# Designing an antibody Fv against cystatin-B

The surface this antibody covers on cystatin-B, a cysteine protease inhibitor here taken from a neopterygian fish, comprises one side of a helix, the adjoining β-strands and two loops. It mixes hydrophobic side chains with charged residues and exposed backbone. All structures and outcomes described here are computed by modelling the interface, and none has been checked by experiment.

Target sequence: MSLCGGTSDVKEANEKVQQICDNVKEHAEQKANKKFDVFQARSYKTQVVAGTNYFIKVHVGGDEHVHLRVHEQLPHAGGKLELSNIQTSKSHQDPVEYF

Starting Fv: VH: QVQLVQSGAEVKKPGSSVKVSCKASGGTISNSVISWVRQAPGQGLEWMGWIRLIIDLTNYAQKFQGRVIITADESSNTAYMELNSLKSEDTAVYYCAKYQLNLKLITDDDDDEVFEIWGQGTMVTVSS VL: DIVLTQTPLSLPVSLGDQASISCRSSQSVVDSYGNTLLHWYLQKPGQSPKLLIYKVSNRFSGVPDRFSGSGSGTDFTLKISRVEAEDLGVYFCSQDLEGARWTFGAGTKLELK

Co-folded model of the target and the binder:
């Protein structure tokens, strides 16, 4: 099965992507067992599925980043967000990839 | 109260293009998905594509790929559908539909409220 | 694409009758979260389609309780317990499981005998 089909090019984060990050921030802190005083989206890519998957690079202070996988449901499914995975201990140089 | 108002009916010649507008009032098109659906006279509904605003993400039905362009202008609160290389079989009523995104977490116990509204439709007639 | 097959294509009724419309999908319309993304619309003459029921059985805002949806697997049903004149029109089932591939059944015309 394919791992990489259907994703976009990496884009700079915008206000909407930051809003998505803010809405899942508490869940990201729970999964990371860490409080984030800085939580700034930098870049992202998307994948069209049943809904949309977002893969987001988030700056969390110093050179430290986390990468979030956030699923957004189709509108008829409720349009809700789920933080489905997180990668911690990333740097600004780590590329945004599938996970 | 959100309302979608579409541009007026058009008569077009084969080979030309049409651009239908869909303006929201009483709310913003931001944080929305705008779909375009058409209905030929006496026929069923046919999805053409959608635009997911802010992230500039579009998706088109395979049948219309290469002929349809869906765009939006948040400053005018208007979405557009352009169909190129018109044929007589493109004669139809064209609808826009807006779906509001909630940005709630899936773990919230709140109801799964759906917000969906449709424009009034735009008749496009393609004849020589 | 997921094909939705509606039966019957025409359903003549008298006012006050119970009506039942079937929709069968060519494959599962259940997403990874367990949502069954099968919906029903009514299009009255000269009007745009209007959502009636989403996710099999949830009535959209303002839809009377004489409308009910049910189903499991790939077989789904819309029922109207007592048909009123305002219920006449064409009913479509739809699905949007494949994300970018929203499809509709061919429609069922509910009309007076």
């Amino acid at each position: 099965m394919s791992l990489c089909g259907g994703t976009s090019d990496v884009k700079e984060a915008n206000e909407k992507v930051q809003q998505i990050c803010d809405n899942v921030k508490e869940h990201a802190e729970q999964k990371a067992n860490k409080k984030f005083d800085v939580f700034q989206a930098r870049s992202y890519k998307t994948q069209v599925v049943a809904g949309t998957n977002y893969f987001i690079k988030v700056h969390v202070g110093g050179d430290e980043h986390v990468h979030l996988r956030v699923h957004e449901q189709l509108p008829h499914a409720g349009g809700k967000l789920e933080l489905s995975n997180i990668q911690t201990s990333k740097s600004h140089q780590d590329p945004v990839e599938y996970f | 109260q959100v309302q979608l108002v579409q541009s007026g009916a058009e008569v077009k010649k084969p080979g030309s293009s049409v651009k239908v507008s869909c303006k929201a009032s009483g709310g913003t098109i931001s944080n929305s998905v705008i779909s375009w659906v058409r209905q030929a006279p006496g026929q069923g509904l046919e999805w053409m594509g959608w635009i997911r605003l802010i992230i500039d993400l579009t998706n088109y039905a395979q049948k219309f790929q290469g002929r349809v362009i869906i765009t939006a202008d948040e400053s005018s609160n208007t979405a557009y559908m352009e169909l190129n290389s018109l044929k007589s079989e493109d004669t139809a009523v064209y609808y826009c539909a807006k779906y509001q995104l909630n940005l709630k977490l899936i773990t919230d116990d709140d109801d799964d409220e759906v917000f969906e509204i449709w424009g009034q439709g735009t008749m496009v007639t393609v004849s020589s | 694409d997921i094909v939705l097959t509606q039966t019957p294509l025409s359903l003549p009724v008298s006012l006050g009758d119970q009506a039942s419309i079937s929709c069968r999908s060519s494959q599962s319309v259940v997403d990874s979260y367990g949502n069954t993304l099968l919906h029903w619309y009514l299009q009255k003459p000269g009007q745009s389609p209007k959502l009636l029921i989403y996710k099999v059985s949830n009535r959209f805002s303002g839809v009377p309780d004489r409308f009910s949806g049910s189903g499991s697997g790939t077989d789904f049903t819309l029922k109207i317990s007592r048909v009123e004149a305002e219920d006449l029109g064409v009913y479509f089932c739809s699905q949007d499981l494949e994300g970018a591939r929203w499809t509709f059944g061919a429609g069922t015309k509910l009309e007076l005998k």

Antibody residues carry the prefix HC (heavy chain) or LC (light chain), and residues without a prefix belong to the target. Numbering runs sequentially along each chain and follows no antibody scheme. Each step mutates the incumbent, the best design so far, and is judged against it.

Step 1. With arginine in place of HC Leu57 and methionine in place of LC Lys55, predicted binding is weaker. The leucine, in CDR-H2, only grazes Thr46, Val48 and Thr52, while the lysine, in CDR-L2, rests against His76. One mutation adds a charge beside an uncharged patch and the other removes one beside the histidine. The mutant cannot be placed reliably on the target, so its contacts offer no explanation. The starting design remains the incumbent.

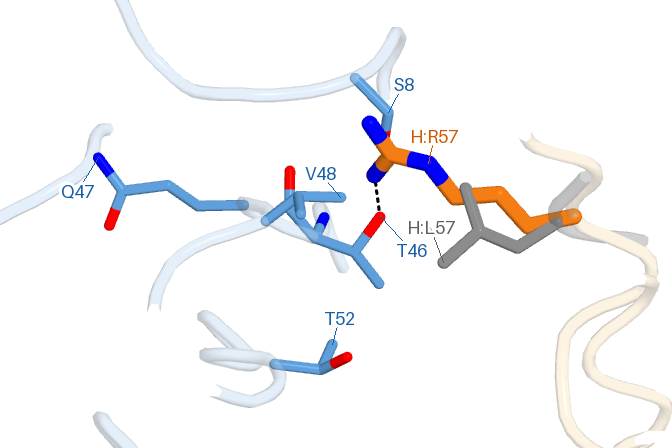
Arginine (orange) in place of HC Leu57 (gray), with target residues including Thr46, Val48 and Thr52 in blue. In every panel, a dashed line is a polar contact in that particular model; the text goes by what most predictions agree on, which may be fewer bonds.

Step 2. Phenylalanine in place of HC Ile55, with aspartate in place of HC Lys104, is predicted to diminish binding. The ring keeps the isoleucine's contacts with Tyr44 and Tyr54 and also reaches Lys16, Val17 and Ile20 on the helix. In CDR-H3, however, the aspartate loses the backbone hydrogen bond that the lysine makes with Leu81, and HC Arg52 lets go of Tyr54. The extra packing may not repay these losses. Neither mutation is kept.

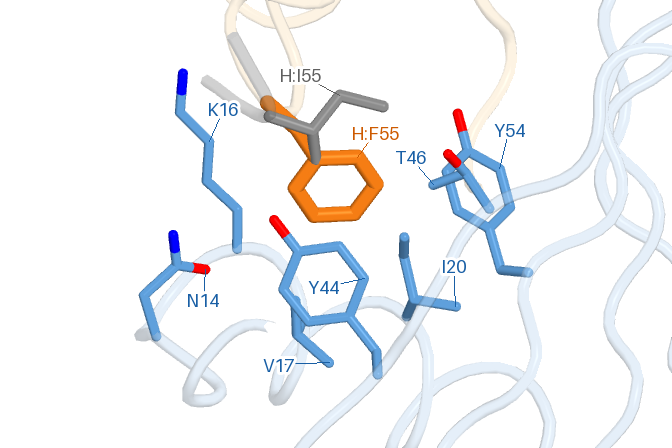
Phenylalanine in place of HC Ile55, shown with Lys16, Val17, Ile20, Tyr44 and Tyr54.

Step 3. The design with glutamine in place of HC Asp56 and phenylalanine in place of LC Asp96 is expected to be a weaker binder. HC Asp56 lies at the fringe, near Lys11, whereas LC Asp96, in CDR-L3, touches His76 and hydrogen-bonds to it. A phenyl ring cannot make that bond, but the modelled complex is too uncertain to show which mutation matters. The incumbent stands.

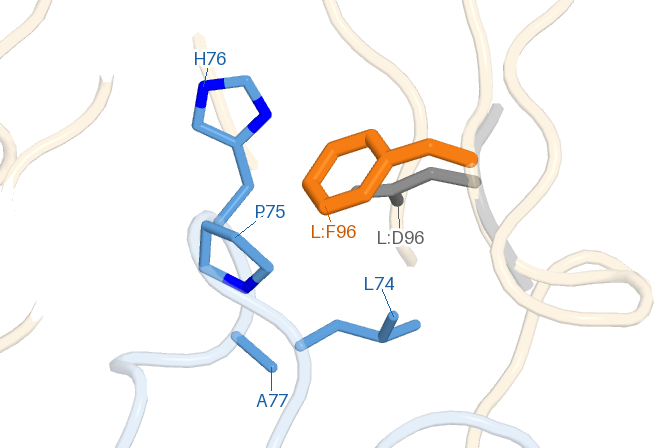
Phenylalanine in place of LC Asp96, beside the target loop from Leu74 to Ala77.

Step 4. Phenylalanine in place of HC Val33, with tyrosine in place of LC Leu37, is predicted to boost binding. HC Phe33, in CDR-H1, sits on Pro75 as the valine does. In CDR-L1, the leucine reaches only Ala77, but the tyrosine spreads across Leu74, His76 and Ala77. HC Asn102 also gains a backbone hydrogen bond with Gly78, although HC Arg52 loses its bond to Tyr54. Broad aromatic faces plausibly suit this loop, but the credit cannot be divided between them. Both enter the new incumbent.

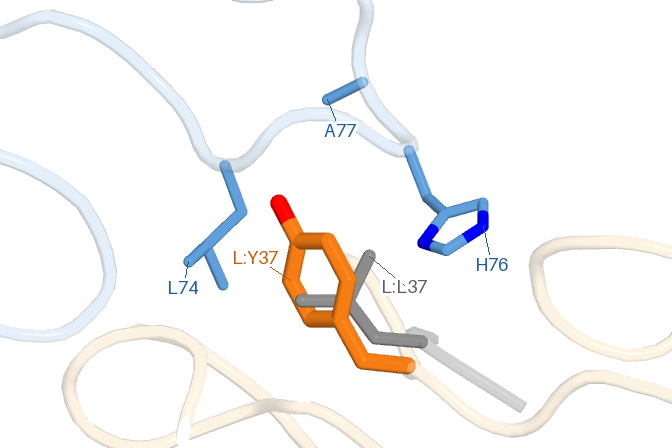
Tyrosine in place of LC Leu37, shown with Leu74, His76 and Ala77.

Step 5. Leucine in place of HC Ile54 leaves predicted binding about the same. Both isomers lie against Lys16, and the leucine adds a backbone hydrogen bond to Asn14 without evident benefit. Their matching size and hydrophobicity probably make them interchangeable in this setting. The incumbent retains isoleucine.

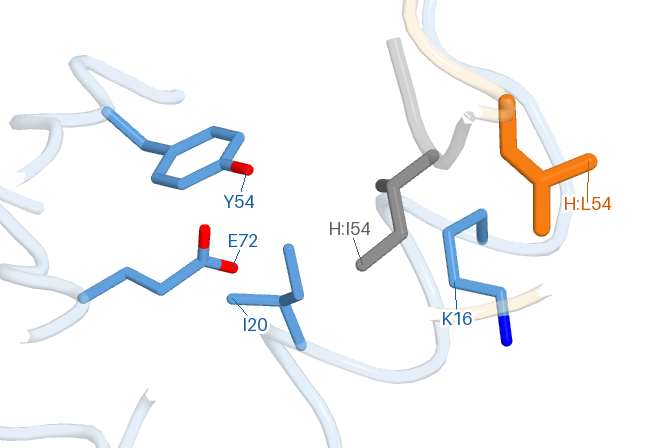
Leucine in place of HC Ile54, shown with the target's Lys16, Ile20, Tyr54 and Glu72.

Step 6. With histidine in place of LC Tyr54, the Fv is predicted to bind more weakly. Either side chain at this framework position only brushes His76. Farther away, HC Leu101 loses contact with Gly79 and HC Arg52 regains its hydrogen bond to the target's Tyr54. These small shifts do not clearly account for the result, and the mutation is dropped.

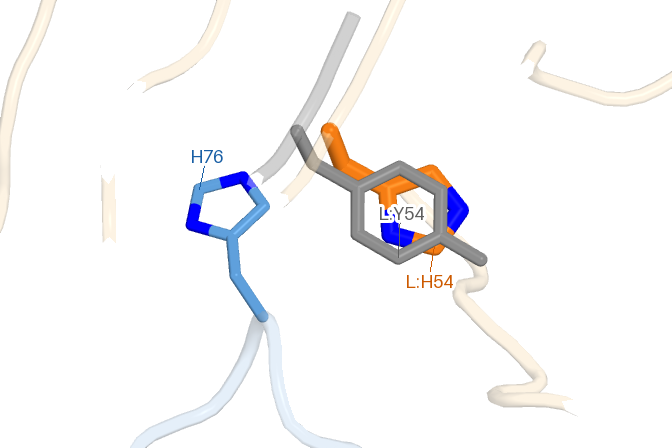
Histidine in place of LC Tyr54, near His76.

Step 7. Aspartate in place of HC Arg52 makes predicted binding stronger. The arginine forms a salt bridge with Glu72, whereas the aspartate puts a like charge near it, which would ordinarily be unfavorable. HC Trp50 gains contact with Val48, but HC Ile54 leaves Lys16, HC Leu101 leaves Pro75, and HC Ile55 loses a backbone bond to Lys11. A shorter side chain may let CDR-H2 settle differently, though the contacts alone do not explain the gain. The aspartate is carried forward.

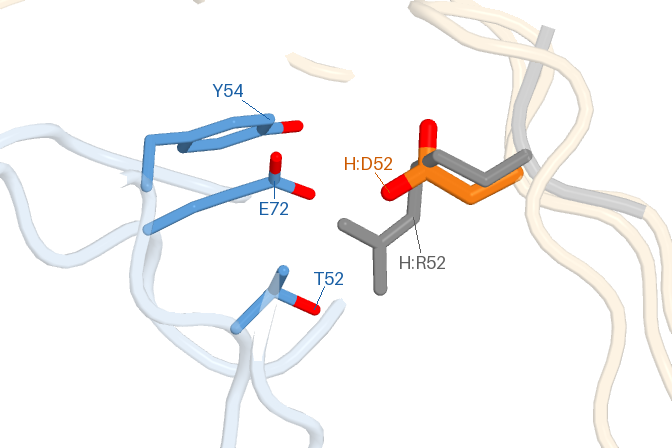
Aspartate in place of HC Arg52, shown with the target's Thr52, Tyr54 and Glu72.

Step 8. With leucine in place of HC Ile54 and aspartate in place of LC Tyr54, the design is expected to be a stronger binder. The isoleucine now rests on Ile20, and the leucine touches both Ile20 and Glu72. LC Asp54 scarcely meets His76, but its neighbor LC Lys55 gains a hydrogen bond to that residue's backbone. HC Asp56 forms a salt bridge with Lys16, and HC Ile55 trades Tyr44 for Lys16, while HC Leu103 releases Asn23 and Leu81. Leucine alone was neutral in step 5, but HC Arg52 was still present, so neither mutation can claim the gain. Both join the incumbent.

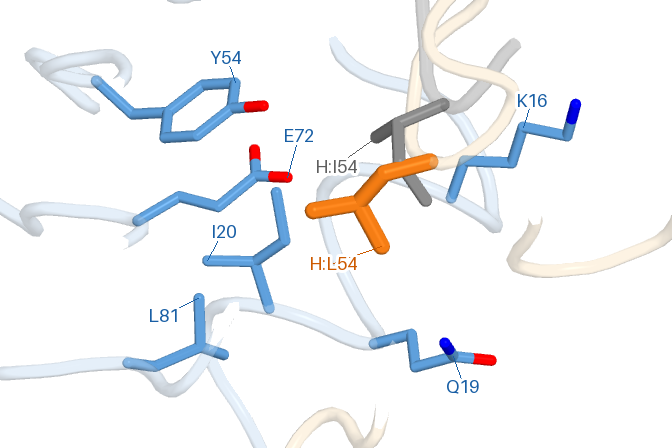
Leucine in place of HC Ile54, with Lys16, Gln19, Ile20, Glu72 and Leu81 among the target residues drawn.

Step 9. Predicted binding is far weaker with asparagine in place of LC Tyr33 and valine in place of LC Gly99. The tyrosine lies across His71, Gln73 and Glu82 and hydrogen-bonds to Glu82, whereas the shorter asparagine makes no lasting contact. The valine touches Val48 but forfeits the glycine's backbone hydrogen bond with Val49, and LC Leu97 comes off Ala50. Two separate footholds are disturbed, which probably explains the size of the effect. The pair is discarded.

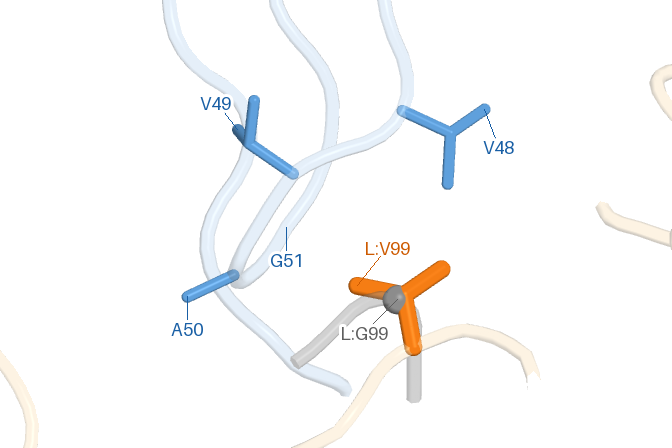
Valine in place of LC Gly99, beside Val48, Val49, Ala50 and Gly51.

Step 10. Alanine in place of HC Gln100, with aspartate in place of HC Thr107, is predicted to diminish binding. Both CDR-H3 positions are peripheral: glutamine and alanine alike only skim Gly78, and the aspartate just reaches His27, where the threonine has no stable partner. HC Ile55 regains Tyr44, but LC Tyr33 loses its packing against His71 and Glu82, so the effect may be indirect. The incumbent is unchanged.

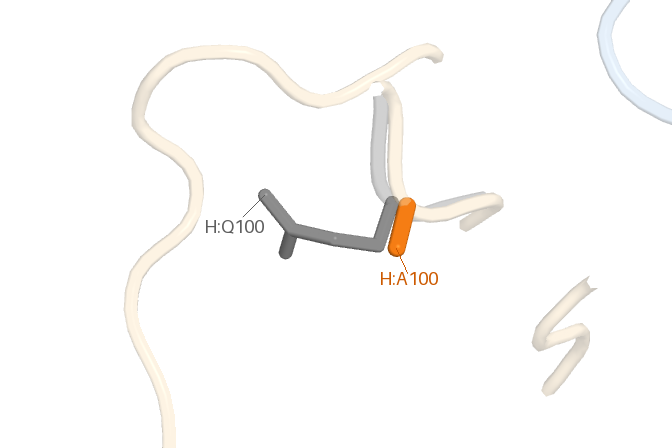
Alanine in place of HC Gln100, with no target residue close enough to be drawn.

Step 11. Given phenylalanine in place of HC Leu101 and alanine in place of HC Leu105, the Fv is predicted to bind more weakly. The ring turns glancing contacts with Glu72, Gly78 and Gly79 into firm ones and adds Pro75. The alanine, however, is too short for the patch of Val24, His27 and Leu81 that HC Leu105 covers, and the adjacent HC Lys104 loses its backbone bond with Leu81. Uncovering this largely hydrophobic patch is the likelier cost. Both leucines stay.

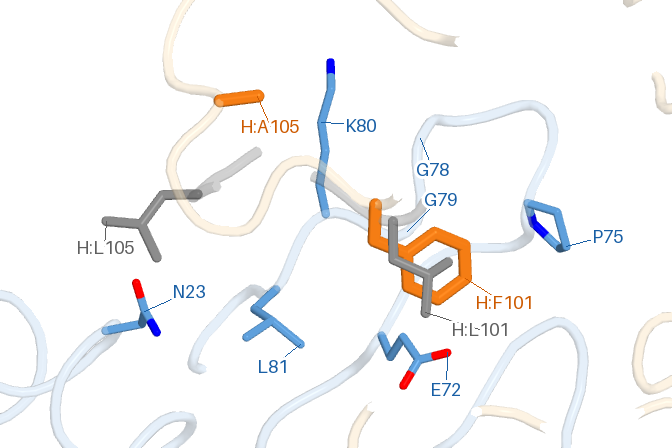
Phenylalanine in place of HC Leu101 and alanine in place of HC Leu105, shown with Asn23, Glu72, Pro75, Gly78, Gly79 and Leu81.

Step 12. With lysine in place of HC Leu101 and histidine in place of HC Leu103, the design is expected to be a much weaker binder. The lysine replaces a marginal contact with a salt bridge to Glu72. The histidine leaves the leucine's partner, Gln19, for Ile20, Glu72 and Leu81, with a hydrogen bond to Glu72 and a backbone bond to Asn23. Meanwhile Lys16 loses both HC Ile55 and its salt bridge with HC Asp56. Burying polar groups costs them their bound water, and that cost, with the changes at Lys16, may outweigh the new bonds. Neither mutation is adopted.

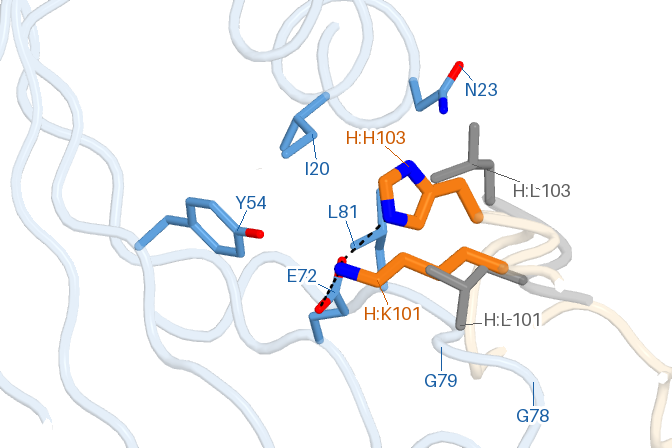
Histidine in place of HC Leu103 and lysine in place of HC Leu101, shown with Ile20, Asn23, Glu72 and Leu81.

Step 13. Glutamate in place of HC Gln100, with phenylalanine in place of LC Tyr37, has little effect on predicted binding. The glutamate stays at the margin near Gly78, and the phenylalanine covers Leu74, His76 and Ala77 just as the tyrosine does. This suggests that the ring does the work at LC position 37 and the hydroxyl is dispensable. The incumbent holds.

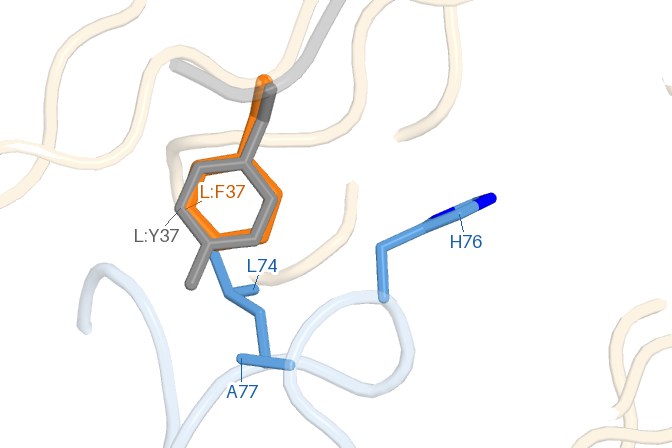
Phenylalanine in place of LC Tyr37, shown with Leu74, His76 and Ala77.

Step 14. Arginine in place of HC Ile106, with phenylalanine in place of LC Asp96, is predicted to diminish binding sharply. The isoleucine packs against Gln73, Lys80, Leu81 and Glu82. The arginine keeps Gln73 and the backbone bond with Leu81, but exchanges the remaining packing for a salt bridge to Glu82, from which LC Tyr33 is partly displaced. The phenylalanine touches Pro75 and His76, while the hydrogen bonds to His76 from LC Asp96 and LC His39 disappear. Either mutation could be responsible, and both are set aside.

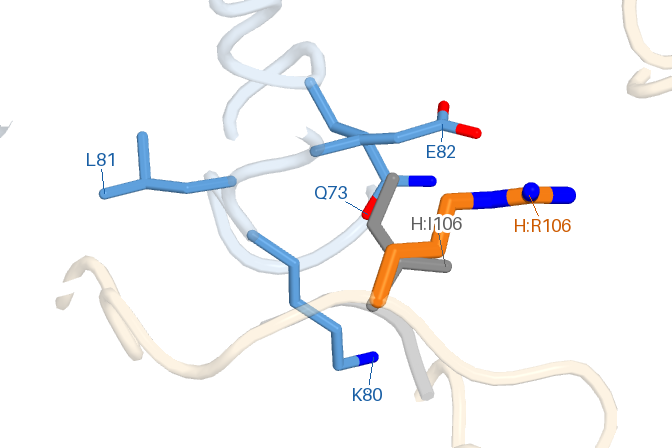
Arginine in place of HC Ile106, shown with Gln73, Lys80, Leu81 and Glu82.

Step 15. With arginine in place of LC Asp96, predicted binding is essentially unchanged. The arginine lies against His76 without the aspartate's hydrogen bond, and LC His39 again loses its own bond to that residue. Since even a charge reversal is tolerated, these bonds appear replaceable. That points toward lost HC Ile106 packing, or the phenyl ring itself, as the cost in step 14. The incumbent keeps aspartate.

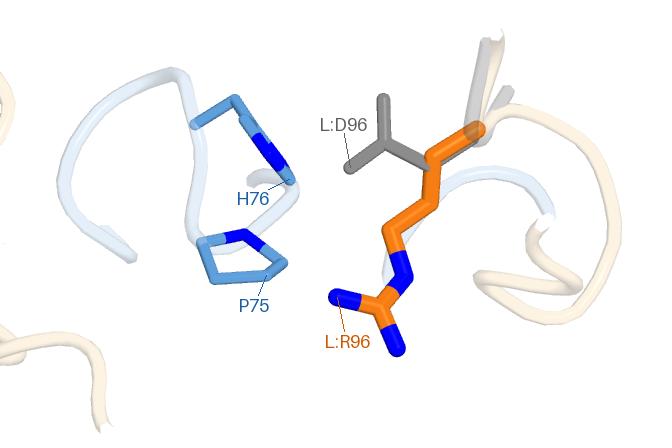
Arginine in place of LC Asp96, next to Pro75 and His76.

Step 16. The Fv with arginine in place of LC Tyr37 and serine in place of LC Lys55 is predicted to bind much more weakly. The arginine retains Leu74 but gives up the tyrosine's hold on His76 and Ala77, and the serine cannot reach the His76 backbone as the lysine does. LC Tyr41 gains a hydrogen bond to His76, while LC Leu97 loses Ala50. The light chain's cover over the His76 loop appears important, although the two effects cannot be separated. Neither mutation survives.

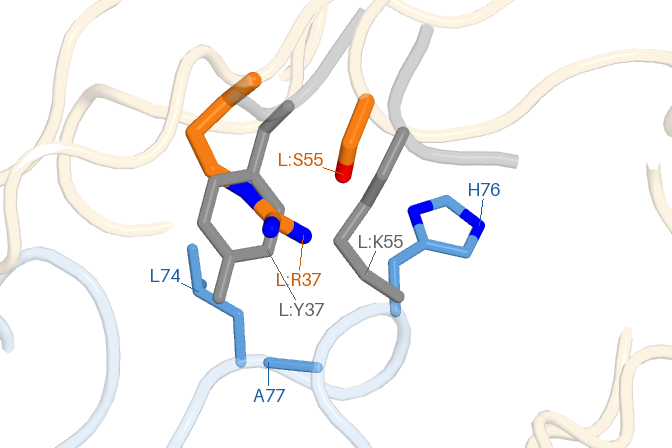
Arginine in place of LC Tyr37 and serine in place of LC Lys55, shown with Leu74, His76 and Ala77.

Step 17. Alanine in place of HC Leu54 makes predicted binding far weaker. The leucine's contacts with Ile20 and Glu72 vanish, and the Fv shifts on the target, leaving the alanine against Lys16 with a backbone bond to Asn14. Lys16 pairs with HC Asp52 instead of HC Asp56 and loses its contacts with HC Leu53 and HC Ile55. Since leucine and isoleucine both serve here, hydrophobic bulk seems necessary to seat CDR-H2. The leucine remains.

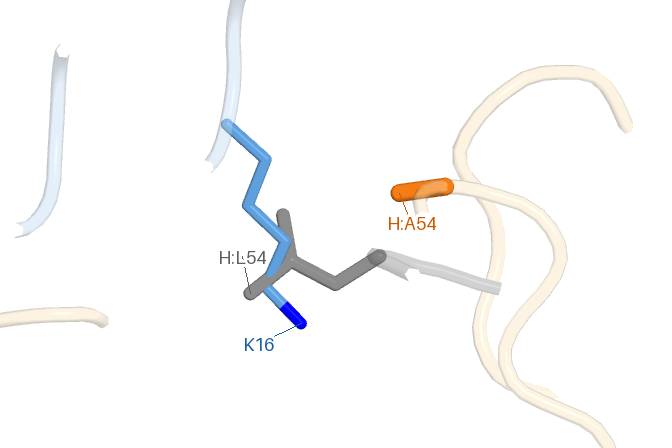
Alanine in place of HC Leu54 near Lys16, with the previous binder superimposed on the new pose.

The best design overall is the incumbent from step 8, which carries HC Phe33, HC Asp52, HC Leu54, LC Tyr37 and LC Asp54. It is predicted to bind far more tightly than the starting Fv, and its interface is modelled with confidence.

Final Fv: VH: QVQLVQSGAEVKKPGSSVKVSCKASGGTISNSFISWVRQAPGQGLEWMGWIDLLIDLTNYAQKFQGRVIITADESSNTAYMELNSLKSEDTAVYYCAKYQLNLKLITDDDDDEVFEIWGQGTMVTVSS VL: DIVLTQTPLSLPVSLGDQASISCRSSQSVVDSYGNTYLHWYLQKPGQSPKLLIDKVSNRFSGVPDRFSGSGSGTDFTLKISRVEAEDLGVYFCSQDLEGARWTFGAGTKLELK

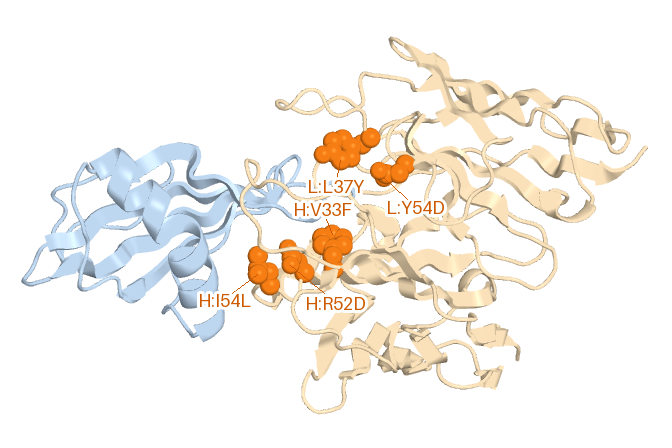
The whole final complex, with the target in pale blue, the binder in pale orange and side chains that differ from the start as orange spheres.

On this target, the predictions favor aromatic cover for the loop from Leu74 to Ala77. Tyrosine or phenylalanine serves at LC position 37, alongside HC Phe33 and HC Tyr99 on Pro75 and LC Lys55 at the His76 backbone. The helix and nearby strands favor substantial aliphatic side chains: HC Leu54 on Ile20, HC Leu105 on Val24, His27 and Leu81, and HC Ile106 across Gln73 and Lys80 to Glu82. Only the first of these three was tested alone.

The favored design also pairs HC Asp56 with Lys16, lays LC Tyr33 against Glu82, and keeps backbone hydrogen bonds from HC Lys104 and HC Ile106 to Leu81 and from LC Gly99 to Val49. LC position 96 accepts either charge, while HC position 52 does better with aspartate than arginine.

The predictions argue against shrinking the hydrophobic and aromatic anchors, and against adding basic residues merely to pair with Glu72 or Glu82. In each comparison that makes or breaks such a salt bridge, the design without it is expected to be the stronger binder.